Interviewer: The target is an endonuclease domain-containing protein from Chryseobacterium: MIKKKRKLGILSEVLFWKQVRNRNFHHIDFDKQRIFGNYIVDFYVKSLGLVVEIDGESHDSKQEYDLERAKFLENLGLKIFRITDFDVKQNLSVAMNALENFIIEHWSS

The starting binder is an antibody Fv: VH: EVQLQQSGPELVKPGASVKISCKTSGYTSILDEMYWVKQSLGKSLEWIGGNNIGLGGTTYKQFFKGKATLTVDKSSSTAYMELRSLTSEDSAVYYCARLIRTKQGYMDFWGQGTSVTVSS VL: DIVMTQSQKFMSTSVGDRVSVTCKSSQNIGNNVAWYQQKPGQSPKALIYSASNRQSGVPDHFTGSGSGTDFTLTISNVQSADLAEYFCQQTSLLPYTFGGGTKLEIK

Folding the sequences together gives this model.
Amino acid sequence: MIKKKRKLGILSEVLFWKQVRNRNFHHIDFDKQRIFGNYIVDFYVKSLGLVVEIDGESHDSKQEYDLERAKFLENLGLKIFRITDFDVKQNLSVAMNALENFIIEHWSS
Amino acid sequence: EVQLQQSGPELVKPGASVKISCKTSGYTSILDEMYWVKQSLGKSLEWIGGNNIGLGGTTYKQFFKGKATLTVDKSSSTAYMELRSLTSEDSAVYYCARLIRTKQGYMDFWGQGTSVTVSS
Amino acid sequence: DIVMTQSQKFMSTSVGDRVSVTCKSSQNIGNNVAWYQQKPGQSPKALIYSASNRQSGVPDHFTGSGSGTDFTLTISNVQSADLAEYFCQQTSLLPYTFGGGTKLEIK
Repeated sequence: MIKKKRKLGILSEVLFWKQVRNRNFHHIDFDKQRIFGNYIVDFYVKSLGLVVEIDGESHDSKQEYDLERAKFLENLGLKIFRITDFDVKQNLSVAMNALENFIIEHWSS
Repeated sequence: EVQLQQSGPELVKPGASVKISCKTSGYTSILDEMYWVKQSLGKSLEWIGGNNIGLGGTTYKQFFKGKATLTVDKSSSTAYMELRSLTSEDSAVYYCARLIRTKQGYMDFWGQGTSVTVSS
Repeated sequence: DIVMTQSQKFMSTSVGDRVSVTCKSSQNIGNNVAWYQQKPGQSPKALIYSASNRQSGVPDHFTGSGSGTDFTLTISNVQSADLAEYFCQQTSLLPYTFGGGTKLEIK
């Protein structure tokens, strides 16, 4: 049985996808809704082993689920970058710059 | 300081291919990109395509798919653009350029240009 | 593809004047605009990134402004060395298209 992350607003996923689809983000391929074990991640970059998650806030009371999920993904060797739904909707360019800085910081050449 | 050195001018016959090199210094991050730009006489700049230098991703403007092939040799810090099936419409100056977006405030750098002349 | 329009192909001015080169995008691109200067016989040189930020080493009489769809490069106190063609470019979505250019002539 596939355990889904709590659904976020469709708008924020669309806004982020528009930034990264068709290799628009540094010529990198992003996959949407990738499955790892029992979990679906919002976005995945195979070339980096990077997961990008858009987090909702107000009704998420499943902290144990989120911790277990993060541990599972990290045990696979994946790195997780998190953006809030608010930042995607209101501060998208700042969120994309933060993603750039995260990648540079964790994949030094 | 980032510098880009392109190969010299090319005079070629229609139907031939040409491979332009662009040697660069100072790869600074895994997100560094190389772009290629065409400038025909009396025309604007045309973006041809680009690479992610560290990760190898390549993107082309649709018009240039099949005309241009972009590659990178990381060991020599050299990017290449091969143009095939040349016609007189391919006569132009071709530039390589780096656009650094990973830190706000970084600016692109341009090569000196490579003149390609296709003569019958 | 996003179309970048520079409505004036030529502008003529005098030393000491203030000129504005305009650029309009076919859709909202936020601040994702760069400006380039190309002097005769030279390769392009970056002036402005992210609509308003000057490249290191660019004189402060070059100022970028605008957001969304309307962008302006302002050259205050024009100098003879500013004889060049000026291009805008959008950097929001691939392919990163250029404007048609504006040639600045100095009387």

Where do they meet?

Designer: All structures and binding effects here are computed predictions, not measurements. Numbering runs sequentially along each chain; binder residues carry VH or VL, and unmarked residues are the target's.

CDR-H1 residues VH I30 and L31 cover a hydrophobic patch around I103, I104 and W107. VH E33, W47, N52 and T59 gather around the loop bearing H26 and H27, while VL L94 in CDR-L3 meets N24.

Interviewer: How would VH E33I, G54K and Y106R change engagement?

Designer: They strengthen predicted engagement, making this the current lead. VH I33 gives up glutamate's hydrogen bonds to H26 and H27 but still packs against both, and VH K54 grazes S109. In CDR-H3, VH R106 forms a salt bridge with E100, where tyrosine had no steady contact. That charge pairing plausibly helps, though no edit is isolated.

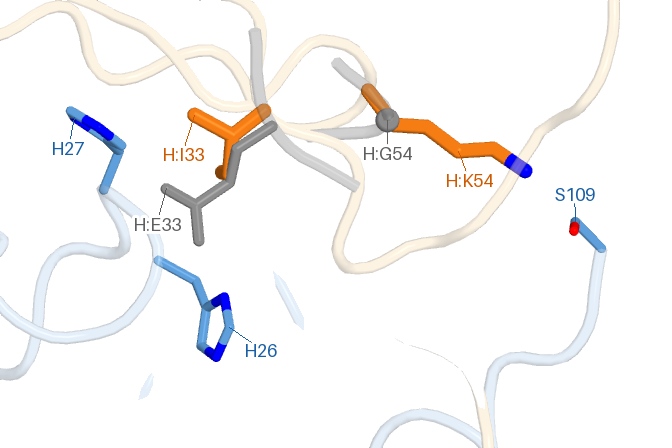
VH E33I and G54K near H26, H27 and S109, with old side chains gray, new ones orange and target residues blue. Each close-up shows one of several predicted models, with close polar atoms joined by dashes; the text counts only contacts that most of the models share.

Interviewer: Stronger binder, weaker or no change: VH G50Y with VL L94M?

Designer: Much weaker, by prediction. In CDR-H2, VH Y50 packs against H27 and hydrogen-bonds to R23's backbone, but glycine's backbone bond to H27 disappears, as does the packing of VH I33 and W47 there. The ring may crowd that pocket. VL M94 loses leucine's packing on N24 and H27 and its backbone bond to N24.

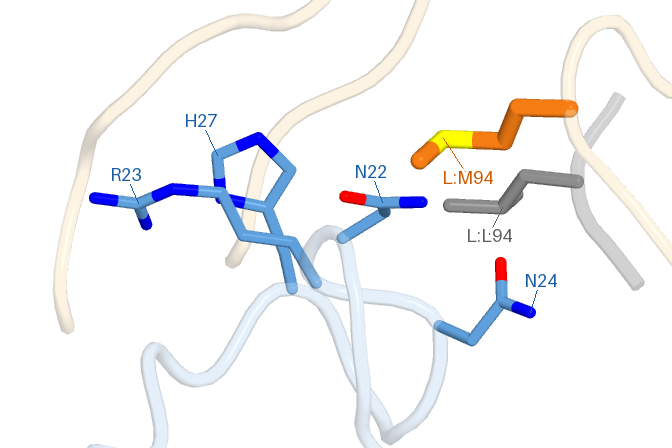
VL L94M beside N22, R23, N24 and H27.

Interviewer: Does binding get worse or better with VH G50L plus VL L94A and Y96H?

Designer: Worse, the prediction says. VH L50 trades the backbone bond to H27 for packing, and again VH I33 and W47 lose that histidine. VL A94 only brushes N24, and VL H96 drops tyrosine's hydrogen bond to N24's backbone.

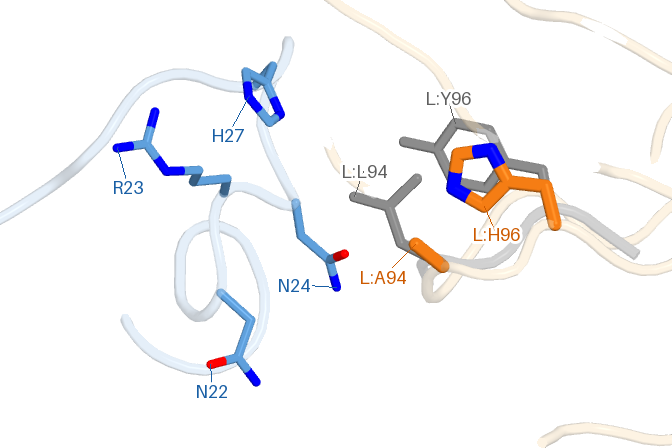
VL L94A and Y96H beside N22, R23, N24 and H27.

Interviewer: Does binding rise after VL L94A alone?

Designer: No, predicted binding falls. Alanine loses the packing on N24 and H27 and the backbone bond to N24, and the VH R106 salt bridge goes too. Leucine's bulk may seat this loop and steady the wider interface.

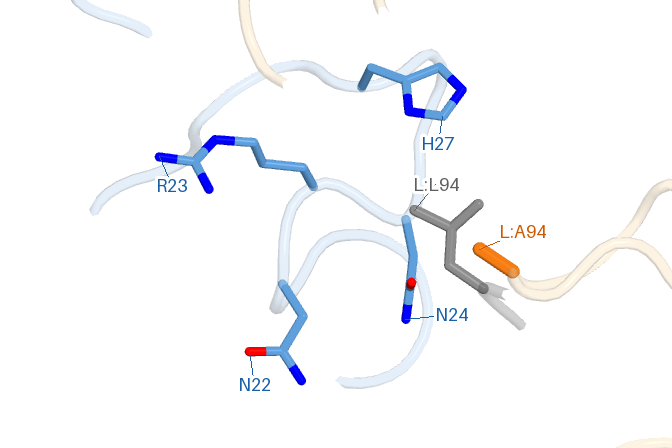
VL L94A beside N22, R23, N24 and H27.

Interviewer: What do VH L31S and R106F do to engagement?

Designer: They greatly weaken predicted engagement, leaving no reliable bound structure. VH L31 lay against H26, E100, I103 and I104, a surface that small, polar serine is unlikely to cover. Phenylalanine cannot replace arginine's charge pairing with E100. Either loss could matter.

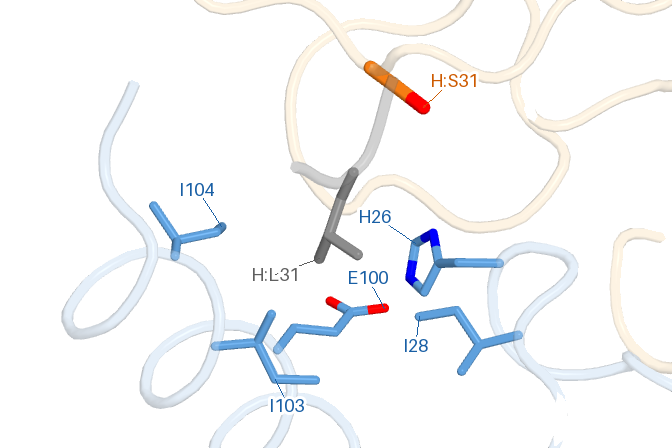
VH L31S laid onto the earlier design's pose, near H26, I28, E100, I103 and I104.

Interviewer: How would you sort VH M107D with VL L93I?

Designer: As a stronger predicted binder, and now the current lead. VH position 107 has no steady target contact either way, and VL I93 grazes N24 where leucine grazed K18 and N24. VH L31 gains a backbone bond to H26, but the contacts explain little.

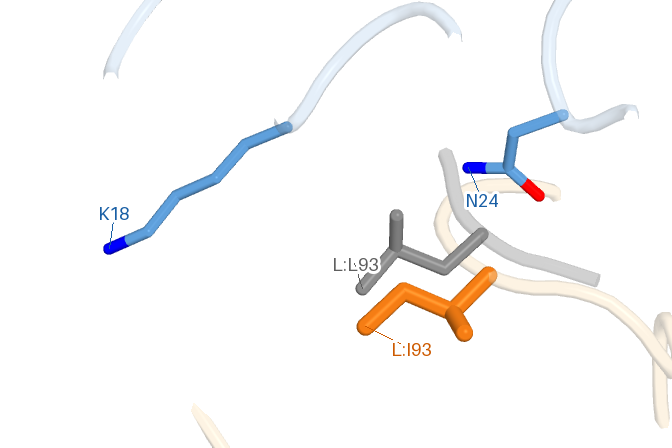
VL L93I near K18 and N24.

Interviewer: Worse or better with VH T58D?

Designer: Better in the model, so it joins the current lead. This CDR-H2 position keeps its backbone bond to R23, and VL L94 now packs against R23, while VH L31 loses its bond to H26. A negative charge near arginine may be favorable, although no salt bridge appears.

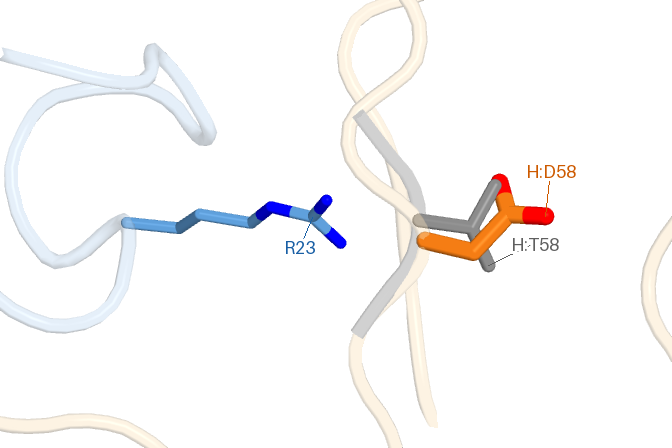
VH T58D beside R23.

Interviewer: Does binding rise after VH G56S and T59F with VL L94W?

Designer: No, it is predicted to fall sharply, and the placement becomes uncertain. VH G56 skimmed H27 and VH T59 hydrogen-bonded to it, which phenylalanine's side chain cannot do. Tryptophan may also be too large for VL L94's space among R23, N24 and H27.

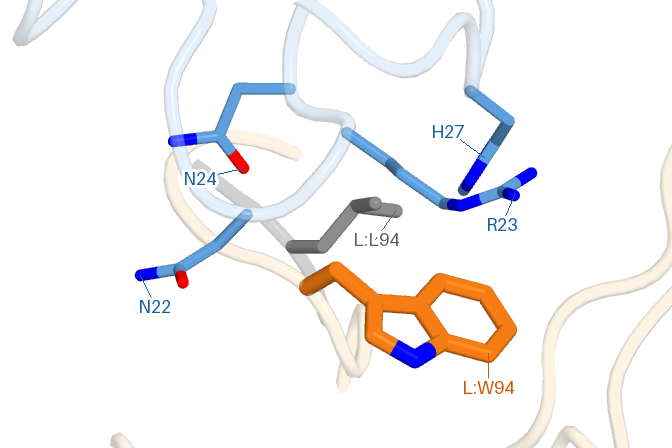
VL L94W with N22, R23, N24 and H27.

Interviewer: How does VL S92L affect engagement?

Designer: It weakens computed engagement. Serine in this CDR-L3 position just brushes N24, and leucine brushes Q19 as well. The contacts don't explain the drop, though a hydrophobic group may suit this polar edge poorly.

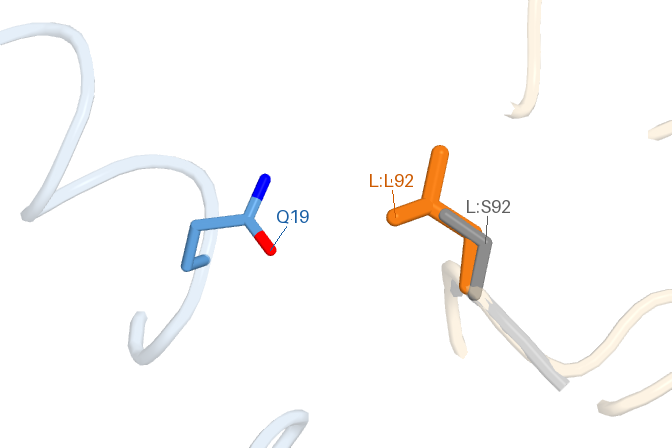
VL S92L near Q19.

Interviewer: Which bin takes VH S29D with VL L94V?

Designer: Much weaker predicted binder. VH S29 grazed I104, whereas aspartate hydrogen-bonds to S108 and S109's backbone. Valine at VL 94 holds N24 but loses R23 and H27. VH L31 and R106 lose E100, and VH G57 loses its backbone bond to H27. New bonds at the target's tail apparently don't compensate.

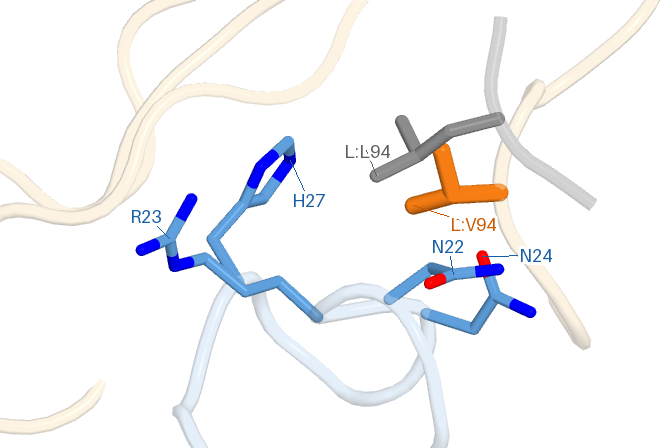
VL L94V beside N22, R23, N24 and H27.

Interviewer: Is binding worse or better with VH R101K and VL S92F?

Designer: Far worse, as modelled. In CDR-H3, VH K101 keeps arginine's packing and salt bridge with E100 but loses its hydrogen bond to N101. VL F92 adds packing on Q19 and S93, yet the VH R106 salt bridge disappears and VH L31 leaves I103. The added ring may shift the binder, or lysine may anchor it less well.

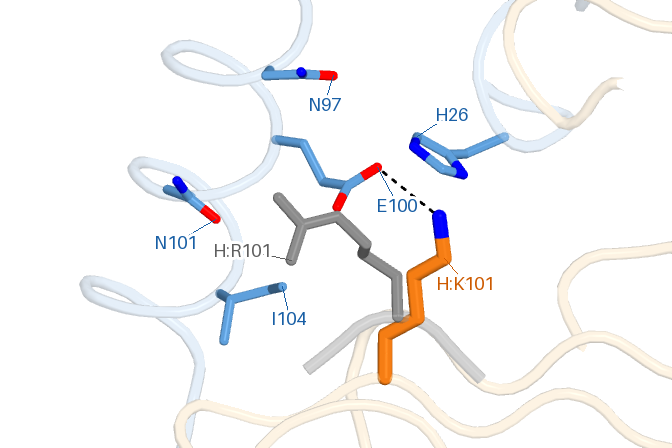
VH R101K near H26, N97, E100, N101 and I104.

Interviewer: Does VH I53V raise binding?

Designer: No, predicted binding stays about flat, and the current lead stands. Neither residue makes steady target contact from this CDR-H2 position, so trimming a carbon presumably matters little.

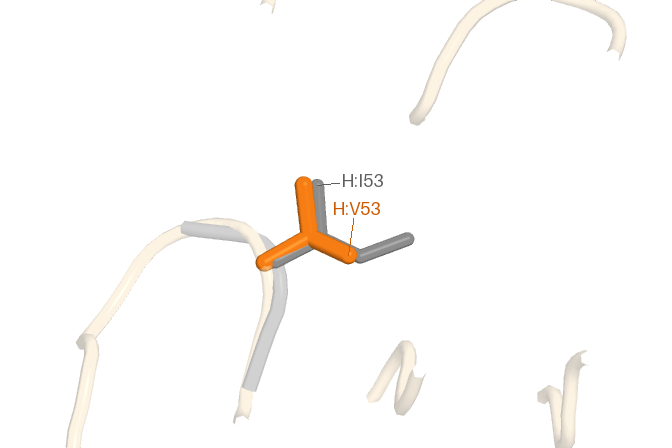
VH I53V, with no target residue close enough to draw.

Interviewer: How would VH I33L and R106Y with VL L94A change engagement?

Designer: They weaken it greatly in the prediction. VH L33 still packs on H26 and H27, but VH Y106 offers E100 only a hydrogen bond instead of a salt bridge. VL A94, unfavorable alone earlier, again merely skims N24, and VH G50 loses its bond to H27.

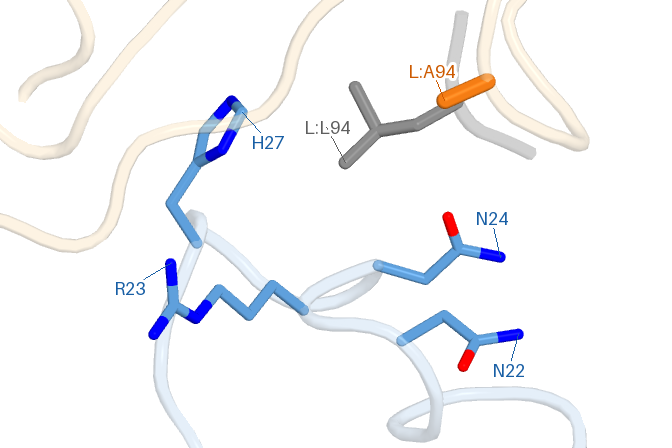
VL L94A beside N22, R23, N24 and H27.

Interviewer: Stronger, weaker or unchanged with VH L31A and K103R?

Designer: Much weaker by computation, with no dependable binding position. Arginine could in principle preserve the salt bridge from VH K103 to E105, while alanine removes most of the side chain covering I103 and I104. I suspect the lost leucine, though neither VH L31 edit comes alone.

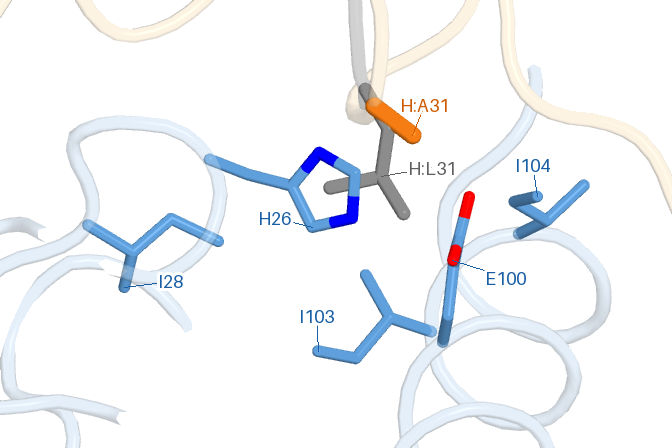
VH L31A with H26, I28, E100, I103 and I104.

Interviewer: Worse or better with VH I33A, G50P and G57L?

Designer: Predicted to be far worse, and the model settles on no clear arrangement. VH I33 packed against H26 and H27, and both glycines made backbone bonds to H27. Alanine offers less surface, proline lacks a backbone NH, and leucine may distort a loop shaped by glycine.

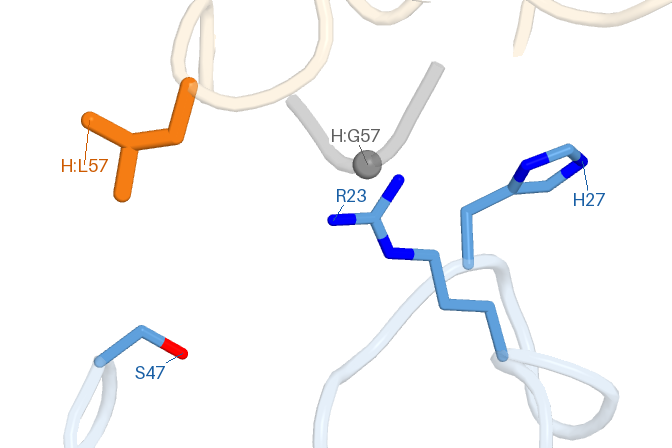
VH G57L laid onto the earlier design's pose, near R23, H27 and S47.

Interviewer: Does binding rise after VH I30K, G57N and R101H?

Designer: No, it drops steeply in the prediction, without a trustworthy complex. Lysine puts charge where VH I30 nestled against L48, I103 and W107. Asparagine may disturb VH G57's backbone bond to H27. Histidine, shorter and mostly neutral, is a poor substitute for arginine at E100 and N101.

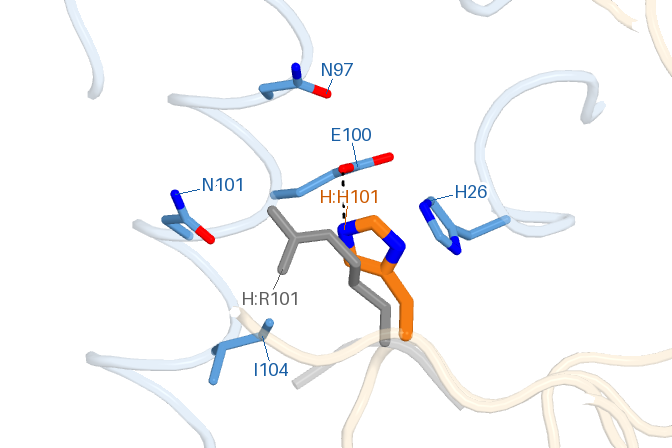
VH R101H with H26, N97, E100, N101 and I104.

Interviewer: What happens to engagement with VH L99N and Q104K plus VL Y96E?

Designer: It is predicted to strengthen, and this variant becomes the current lead. Neither CDR-H3 position steadily contacts the target, before or after. VL E96 loses tyrosine's bond to N24's backbone, and VL L94 stops packing on H27. These contacts don't account for the gain.

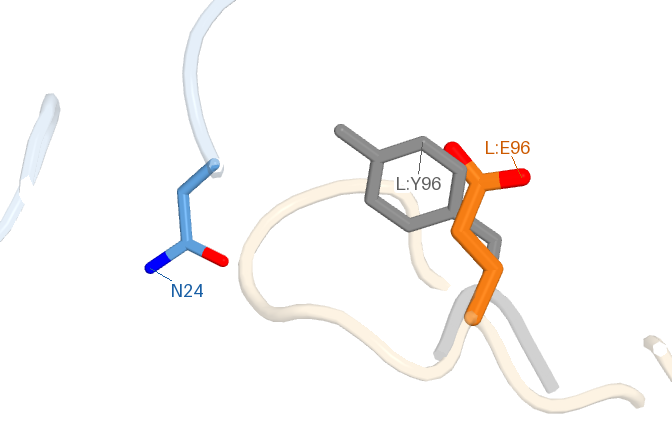
VL Y96E near N24.

Interviewer: Which design is best overall?

Designer: That last variant, predicted to bind far better than the start, with a confidently modelled interface. It carries VH E33I, G54K, T58D, L99N, Q104K, Y106R and M107D, plus VL L93I and Y96E.

Its sequence is: VH: EVQLQQSGPELVKPGASVKISCKTSGYTSILDIMYWVKQSLGKSLEWIGGNNIKLGGDTYKQFFKGKATLTVDKSSSTAYMELRSLTSEDSAVYYCARNIRTKKGRDDFWGQGTSVTVSS VL: DIVMTQSQKFMSTSVGDRVSVTCKSSQNIGNNVAWYQQKPGQSPKALIYSASNRQSGVPDHFTGSGSGTDFTLTISNVQSADLAEYFCQQTSILPETFGGGTKLEIK

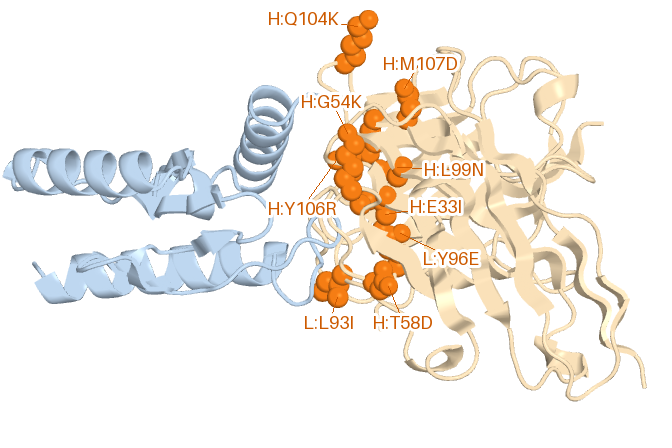
The final complex, with the target pale blue, the binder pale orange and side chains that differ from the start as orange spheres.

Interviewer: What does this target want from a binder?

Designer: The predictions favor hydrophobic side chains at VH I30 and L31 over L48, I103, I104 and W107, and arginines at VH 101 and 106 pairing with E100. Around H26 and H27, they favor packing from VH I33 and W47, hydrogen bonds from VH N52 and T59, and glycines at VH 50 and 57, whose backbones bind H27. Beside R23 and N24, they favor aspartate at VH 58 and leucine at VL 94.

They disfavor shrinking VL L94 to alanine or placing large hydrophobic residues at VL 92. Less certainly, since those edits come in groups, they argue against crowding H27, shrinking VH L31, charging VH I30 or replacing either arginine. Extra contacts at the rim appear not to repay losses at these anchors.